Scientist: The target is a DUF4351 domain-containing protein from Cyanophyceae: MSEIELALNLASQANMTIEEFEVIDRRGMILQDEKGRLAYAEQKGVNRLIMRLLKKRFGELPIEITSQIEDLSLENLERLGEDVLDFNSIDDLSSWLKGQ

The starting antibody Fv, with its heavy chain (HC) and light chain (LC) each numbered sequentially, is: VH: QVQLVQSGAEVKKPGSSVKVSCKASGGSISSSGFSWVRQAPGQGLEWMGWIIPSSDSANYAQKFQGRVIITADESSNTAYMELNSLKSEDTAVYYCAKQPRDKNPGGRSSYELTLDIWGQGTMVTVSS VL: DIVLTQTPLSLPVSLGDQASISCRSSQSLLHSNGNTYLHWYLQKPGQSPKLLIYKVSNRASGVPDRFSGSGSGTDFTLKISRVEAEDLGVYFCSQIDLYMNTTFGAGTKLELK

Folding the sequences together gives this model.
Amino acid sequence: MSEIELALNLASQANMTIEEFEVIDRRGMILQDEKGRLAYAEQKGVNRLIMRLLKKRFGELPIEITSQIEDLSLENLERLGEDVLDFNSIDDLSSWLKGQ
Amino acid sequence: QVQLVQSGAEVKKPGSSVKVSCKASGGSISSSGFSWVRQAPGQGLEWMGWIIPSSDSANYAQKFQGRVIITADESSNTAYMELNSLKSEDTAVYYCAKQPRDKNPGGRSSYELTLDIWGQGTMVTVSS
Amino acid sequence: DIVLTQTPLSLPVSLGDQASISCRSSQSLLHSNGNTYLHWYLQKPGQSPKLLIYKVSNRASGVPDRFSGSGSGTDFTLKISRVEAEDLGVYFCSQIDLYMNTTFGAGTKLELK
Repeated sequence: MSEIELALNLASQANMTIEEFEVIDRRGMILQDEKGRLAYAEQKGVNRLIMRLLKKRFGELPIEITSQIEDLSLENLERLGEDVLDFNSIDDLSSWLKGQ
Repeated sequence: QVQLVQSGAEVKKPGSSVKVSCKASGGSISSSGFSWVRQAPGQGLEWMGWIIPSSDSANYAQKFQGRVIITADESSNTAYMELNSLKSEDTAVYYCAKQPRDKNPGGRSSYELTLDIWGQGTMVTVSS
Repeated sequence: DIVLTQTPLSLPVSLGDQASISCRSSQSLLHSNGNTYLHWYLQKPGQSPKLLIYKVSNRASGVPDRFSGSGSGTDFTLKISRVEAEDLGVYFCSQIDLYMNTTFGAGTKLELK
């Protein structure tokens, strides 16, 4: 299994979602009402994993790219996670972000 | 208005480590980046690295790579800098400084690439 | 790595004088996005640095108009038209690149003669 496939499995499967639910559960009183907070926590968790993957693969990112990734929706972050398998350089990432 | 309050002065022995905190008030650390800058007595300013808490992304000046660890804890609204294997040359005032991030009309955010608000500084003395 | 060279390192003045401080970069600070992230900070004795001028020529909030910045490429200048006592301290030029890597000049001490 490639490092990218493993990273995508981890991102989609458990620790992002489970850790986010555990944070919410530890706070107790917020679980029932916090659809918006849950969505934010999921987006942030996936963002963090994507950033770690990109940094490991391509090195340090220009801050403009980091900021664009921070602004992506959960849906687009998940698509980025899948499409990164086809990237060969930071230029491919930049082109992908401009198309969004 | 954001303010940055740093932990108190420390006296350390060579070979030890120090961890300096930088607590934000008046705003969330999740909406900004942060740099750490030090100043040895009578000397100029030396950049050590930065962190973006919202993505847990950090970068370090080459001089400090391998000795410095910059982290953030969003739940306590605090950024941290840990410097390991201290030497007498590490005696300095350590500052945290904010990298502003603004949201443009239309929802796109960008970092302004300035250091607009600085903490009060933390004196770290490493005895020779 | 980008080196910023400030001159002079010490600038003795009388109150009311005009003061001029130079910052020279080892390479052009004009980035592909059209911006130049060359900044000036003032550090008064016992205080943290405070942002004075950002992006070459823009005064930070609350900075008097007697401060002006200019320059392009590799050569930058900070001018104070009439020095006041509150202006005394150490002035640093700084650059930040598109990766947020940051460099400072060595500083210029503005002091009474």

Colleague: All structures and binding outcomes here are computational estimates, and none has been measured.

Scientist: How would you describe the impact of HC R101Y with HC G107Y on binding?

Colleague: Strongly negative, most likely. In the parent sequence, HC Arg101 in CDR-H3 hydrogen-bonds to the target's Ser67 and forms salt bridges with its Glu70 and Asp71, while HC Gly107 only grazes Asp71. The mutant has no reliable pose. Losing a positive charge beside those acids is a plausible cause, though added bulk at 107 could contribute.

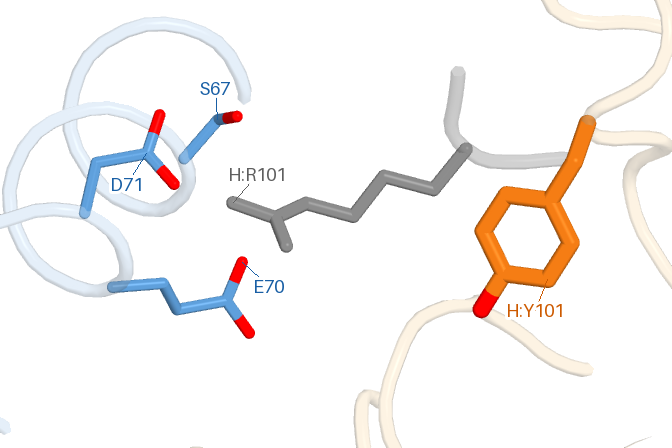
HC R101Y overlaid on the parent's pose near Ser67, Glu70 and Asp71, with the old side chain gray, the new one orange and target residues blue. Throughout, dashed lines are the polar contacts of just the one model drawn; only those that persist from model to model count as bonds in the text.

Scientist: I'm worried HC D56G with HC S109L might wreck binding. Should I be?

Colleague: Yes, binding is predicted to worsen. HC Asp56 in CDR-H2 rests against the target's Arg48, which glycine hardly reaches. HC Ser109 in CDR-H3 hydrogen-bonds to the target's Ser67 and Asp71, but leucine keeps only the backbone bond to Ser67. HC Ala58 also loses its bond to the target's Lys55. Either swap could be responsible.

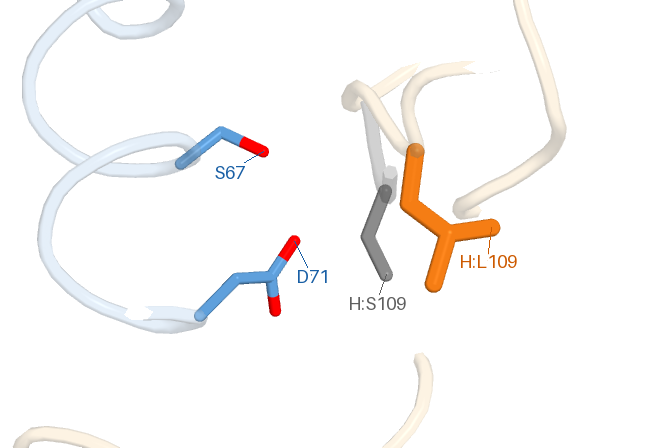
HC S109L beside the target's Ser67 and Asp71.

Scientist: If HC S32G and HC S57N were made, would binding suffer?

Colleague: No, predicted binding improves. HC position 32 in CDR-H1 makes no lasting contact either way. In CDR-H2, HC Ser57 only brushes the target's Met51 and Lys55, whereas asparagine lies against Met51 and hydrogen-bonds to Lys55. Its longer polar side chain probably helps, although HC Ser109 gives up a bond to the target's Asp71. This mutant becomes the parent sequence.

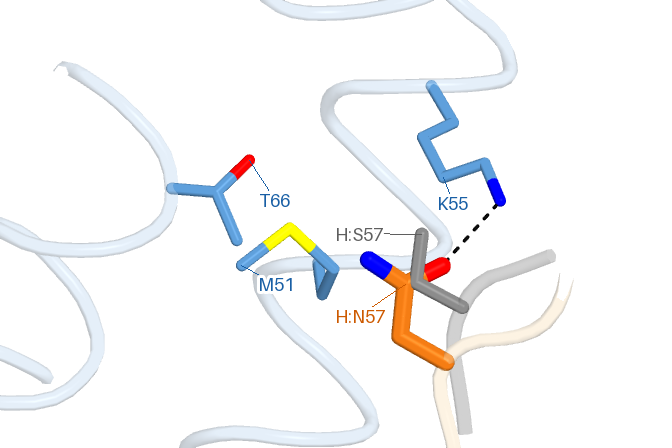
HC S57N with the target's Met51, Lys55 and Thr66.

Scientist: What impact would HC A58G with LC L98I have?

Colleague: Negative, most likely. HC Gly58 keeps the backbone bond to the target's Lys55. In CDR-L3, LC Ile98 keeps leucine's backbone bond to the target's Ile63 and adds packing on Pro62. CDR-H2 gains contacts too, so the interface doesn't explain the decline. Glycine's flexibility or isoleucine's branching might unsettle a loop.

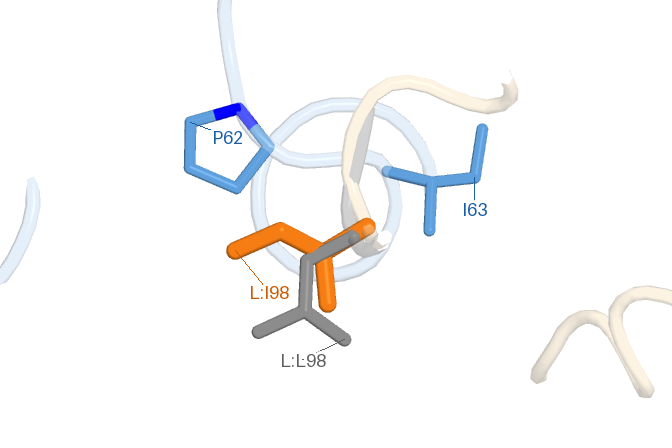
LC L98I beside the target's Pro62 and Ile63.

Scientist: Should I worry about HC I52P with LC L98R?

Colleague: Yes, binding is predicted to worsen sharply. HC Ile52 in CDR-H2 lightly touches the target's Ile63, Thr66 and Glu70, and LC Leu98 pairs backbones with Ile63. No convincing pose emerges for the mutant. Proline might distort its loop, or arginine might fit poorly beside hydrophobic Ile63.

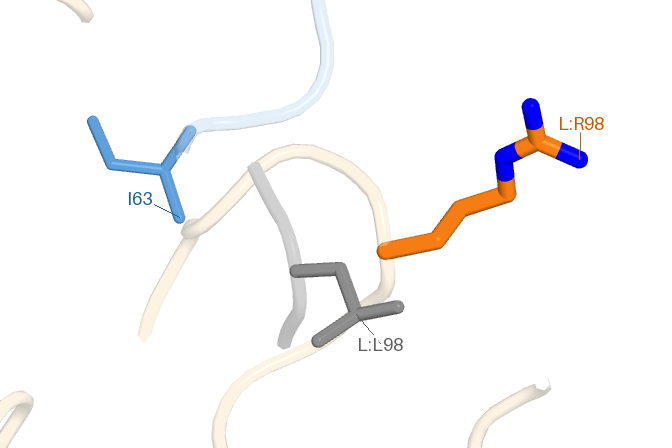
LC L98R overlaid on the parent's pose near the target's Ile63.

Scientist: Would binding suffer with LC L98A and LC Y99F?

Colleague: No, it is expected to hold steady. LC Ala98 preserves the backbone bond to the target's Ile63, and LC Phe99 covers the target's Glu60, Leu61 and Pro62 as tyrosine does. That suggests neither leucine's full side chain nor tyrosine's hydroxyl is essential. The parent sequence stays.

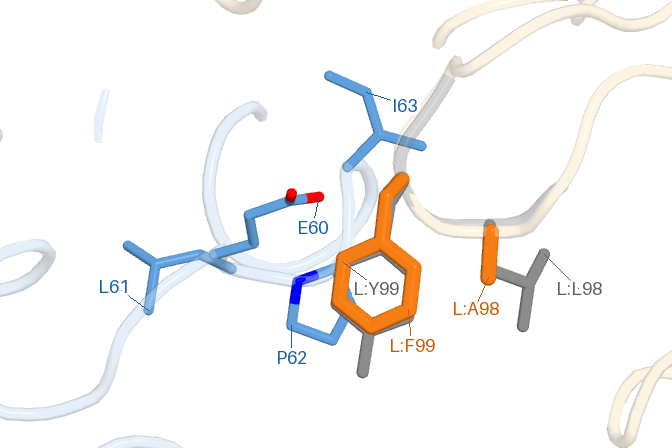
LC Y99F and LC L98A with the target's Glu60, Leu61, Pro62 and Ile63.

Scientist: How would you describe the impact of HC S54A with HC R101N?

Colleague: Very negative, most likely. HC Ala54 in CDR-H2 touches the target's Glu70 but lacks serine's hydrogen bond. HC Asn101, shorter than arginine and neutral, loses its hold on the target's Ser67, Glu70 and Asp71, and HC Ser109 and Tyr111 lose contacts too. Both mutants lacking HC Arg101 fare badly, which suggests it anchors the loop, though each carries another swap.

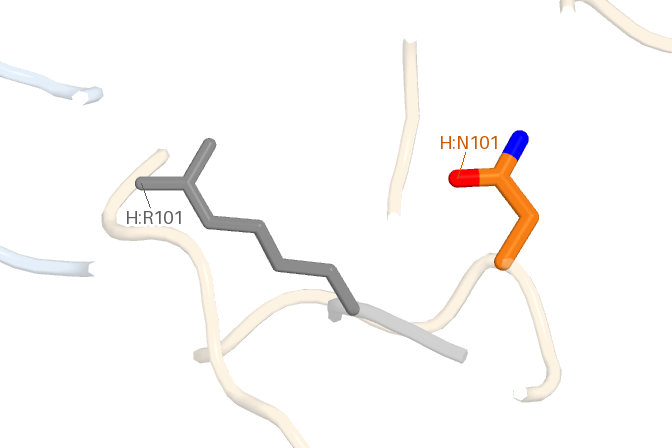
HC R101N with the earlier binder overlaid on the new pose, and no target residue near enough to show.

Scientist: Might HC S31T with HC A58T wreck binding?

Colleague: No, they should enhance it, according to the predictions. HC position 31 in CDR-H1 has no stable contact before or after, and HC Thr58 keeps the backbone bond to the target's Lys55. The gains lie elsewhere: HC Pro53 bonds to the target's Lys44, HC Glu74 meets its Tyr40, and LC Asn101 bonds to its Glu60. Perhaps the loops settle more favorably. Both swaps join the parent sequence.

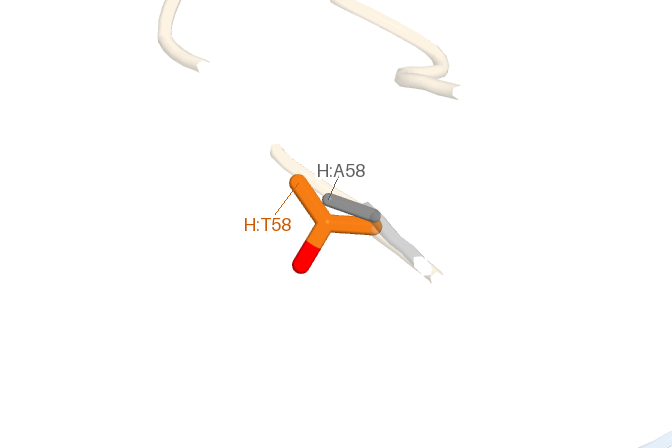
HC A58T, with no target residue near enough to show.

Scientist: If HC G106N and LC N101R were made, would binding suffer?

Colleague: No, it is predicted to improve. HC position 106 in CDR-H3 has no steady contact either way, and LC Arg101 in CDR-L3 actually loses asparagine's hydrogen bond to the target's Glu60. The contacts don't account for the gain, though longer-range attraction to that acid is conceivable. This mutant is the new parent sequence.

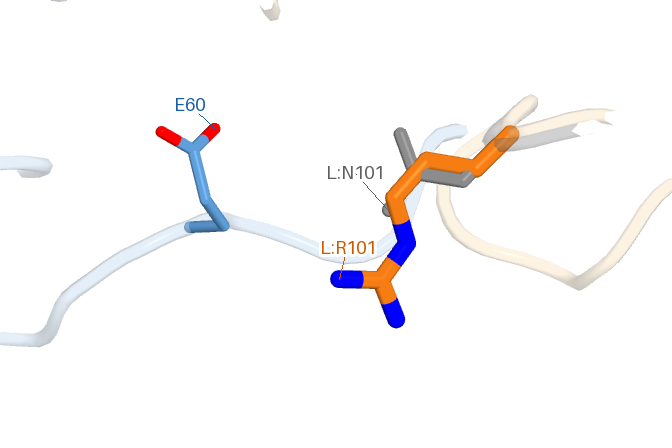
LC N101R near the target's Glu60.

Scientist: What would HC S55L with LC H31E do to binding?

Colleague: Very little, most likely. HC Ser55 in CDR-H2 sits against the target's Asn47, and leucine also reaches Met51 and Glu70. HC Ser54 gains hydrogen bonds, but HC Asp56 loses its salt bridge to the target's Lys44, and HC Tyr111 its packing on Glu70, so the changes may cancel. LC position 31 in CDR-L1 stays out of steady contact. Neither swap is kept.

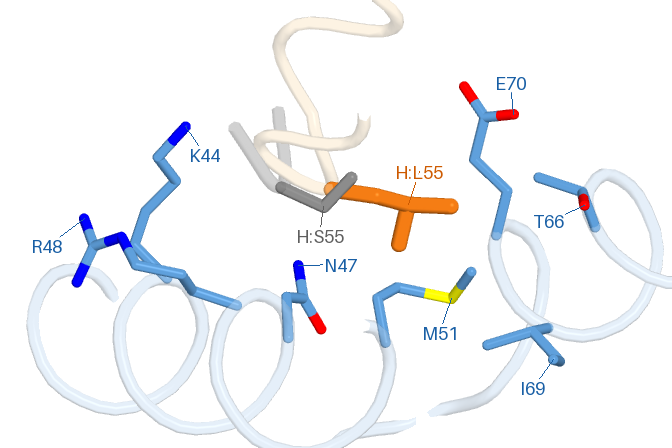
HC S55L among the target's Lys44, Asn47, Arg48, Met51, Thr66, Ile69 and Glu70.

Scientist: Should I be worried about HC S55L with HC R108K?

Colleague: No, the pair seems to leave predicted binding alone. Leucine again broadens the packing, and again HC Asp56 loses its salt bridge to the target's Lys44. In CDR-H3, HC Arg108 skims the target's Gln68 and Asp71, while lysine keeps the charge and skims only Asp71. The parent sequence stands.

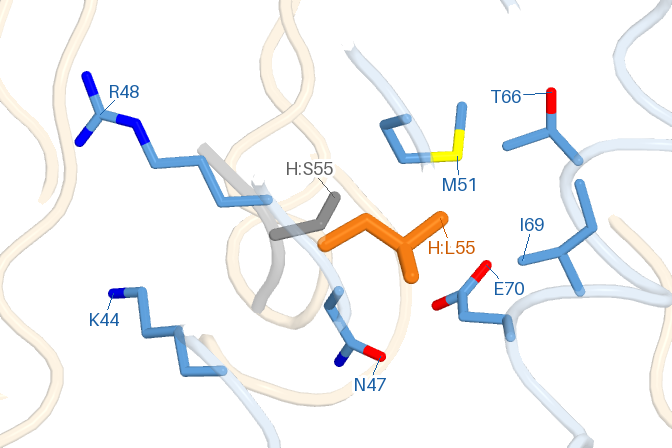
HC S55L in this mutant, with the target's Lys44, Asn47, Arg48, Met51, Thr66, Ile69 and Glu70.

Scientist: Would binding suffer with HC G33A and HC F34I?

Colleague: No, it is expected to stay level. Neither CDR-H1 position engages the target consistently before or after, and the loop apparently tolerates the added methyl and the lost ring. Neither swap carries forward.

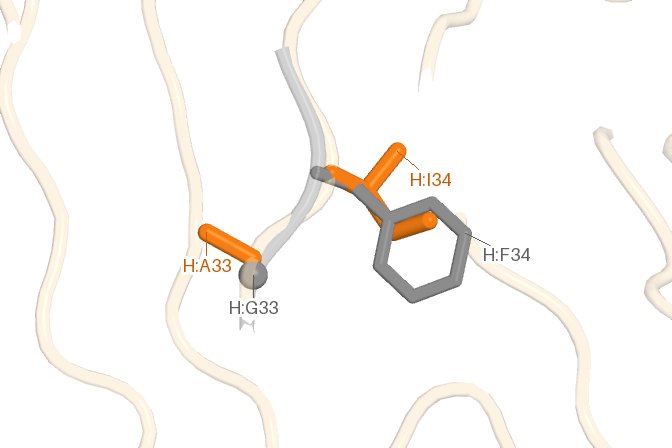
HC G33A and HC F34I, with no target residue near enough to show.

Scientist: How would you describe the impact of HC G33A with LC H31E?

Colleague: Negligible, most likely. Both positions again lack lasting contact, so the new methyl and negative charge have no evident partner on the target. The parent sequence is unchanged.

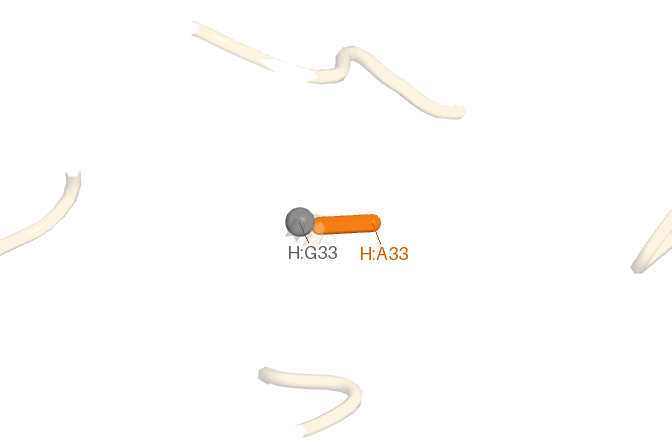
HC G33A, with no target residue near enough to show.

Scientist: I'm worried about HC S55R with LC L98F. Should I be?

Colleague: Yes, predicted binding falls steeply. HC Ser55 lies against the target's Asn47 and LC Leu98 bonds to its Ile63, but the mutant cannot be placed with confidence. Arginine could be repelled by the target's nearby Lys44 and Arg48, or phenylalanine could crowd the backbone pairing.

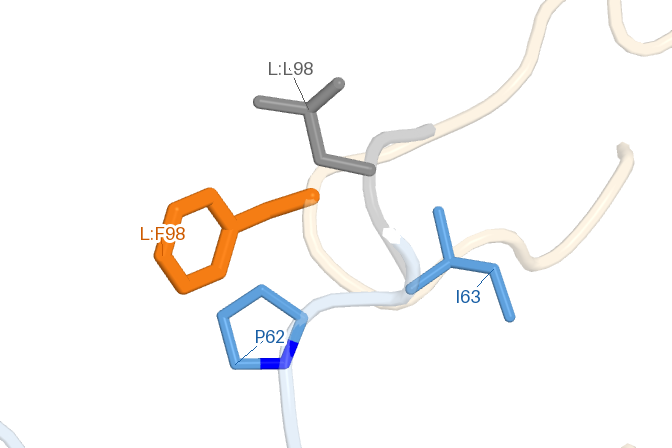
LC L98F overlaid on the parent's pose near the target's Pro62 and Ile63.

Scientist: If HC I52Y and LC Y99M were made, would binding suffer?

Colleague: Yes, severely, by prediction, and no dependable pose remains. Tyrosine may be too large for HC Ile52's spot near the target's Ile63, Thr66 and Glu70. Methionine also removes the LC Tyr99 ring that covers the target's Glu60, Leu61 and Pro62. Phenylalanine is tolerated there, so the ring may matter, but the swaps can't be separated.

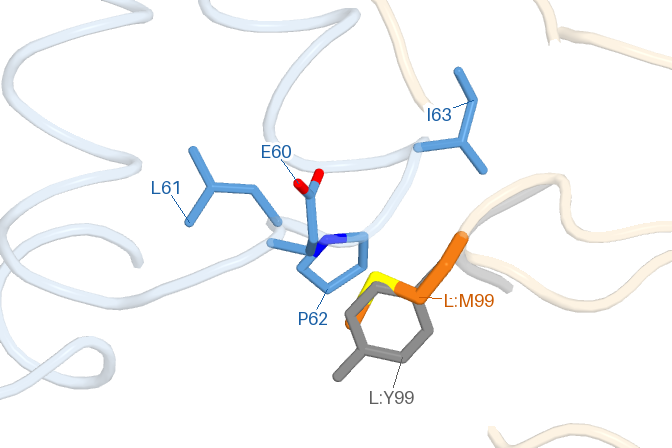
LC Y99M with the target's Glu60, Leu61, Pro62 and Ile63.

Scientist: What impact would HC S109E with LC L98F have?

Colleague: Strongly negative, most likely, with no trustworthy pose. HC Ser109 bonds through its backbone to the target's Ser67 and Asp71, so glutamate would bring a large, like-charged group beside Asp71. Phenylalanine might again disrupt LC Leu98's pairing with the target's Ile63. Both mutants carrying it fare badly, though it never appears alone.

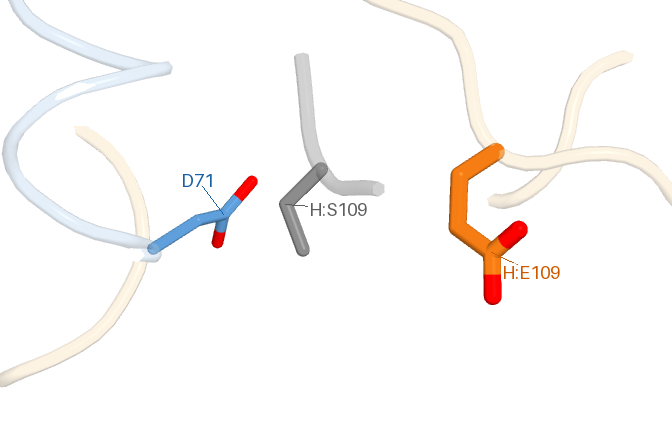
HC S109E overlaid on the parent's pose near the target's Asp71.

Scientist: Which design comes out best overall?

Colleague: The one with HC S31T, S32G, S57N, A58T and G106N plus LC N101R, which is predicted to bind far better than the start: VH: QVQLVQSGAEVKKPGSSVKVSCKASGGSISTGGFSWVRQAPGQGLEWMGWIIPSSDNTNYAQKFQGRVIITADESSNTAYMELNSLKSEDTAVYYCAKQPRDKNPNGRSSYELTLDIWGQGTMVTVSS VL: DIVLTQTPLSLPVSLGDQASISCRSSQSLLHSNGNTYLHWYLQKPGQSPKLLIYKVSNRASGVPDRFSGSGSGTDFTLKISRVEAEDLGVYFCSQIDLYMRTTFGAGTKLELK

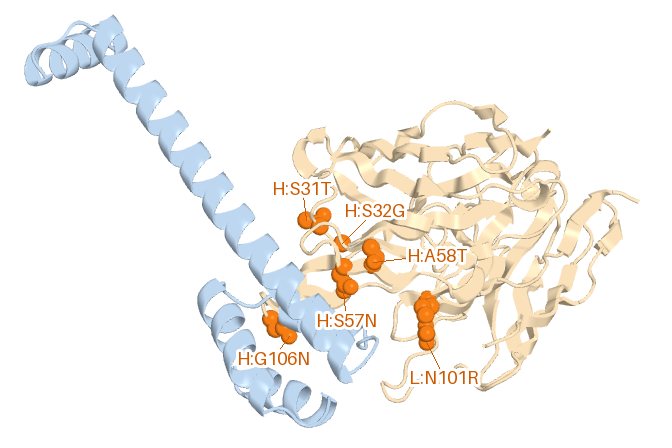
The final complex, with the target pale blue, the binder pale orange and side chains that differ from the start as orange spheres.

Scientist: What does this target want from a binder?

Colleague: The predictions favor arginine at HC 101 against the target's Glu70 and Asp71, supported by small HC Ser109 and aromatic HC Tyr111. Opposite the target's Lys44 and Arg48, they favor acids: HC Asp56 pairs with both, and framework HC Glu74 with Lys44. Polar HC Asn57 and the backbone of HC Thr58 hold the target's Lys55.

The target's Ile63 takes hydrophobic packing from HC Tyr111, HC Leu113 and LC Met100, plus a backbone bond from LC 98, where leucine or alanine fits. An aromatic ring at LC 99 suits the target's Glu60, Leu61 and Pro62.

With the caveat that every swap comes paired, the predictions argue against replacing HC Arg101 or HC Ile52, enlarging HC Ser109, and placing glycine at HC 56 or 58, arginine at HC 55, or arginine or phenylalanine at LC 98.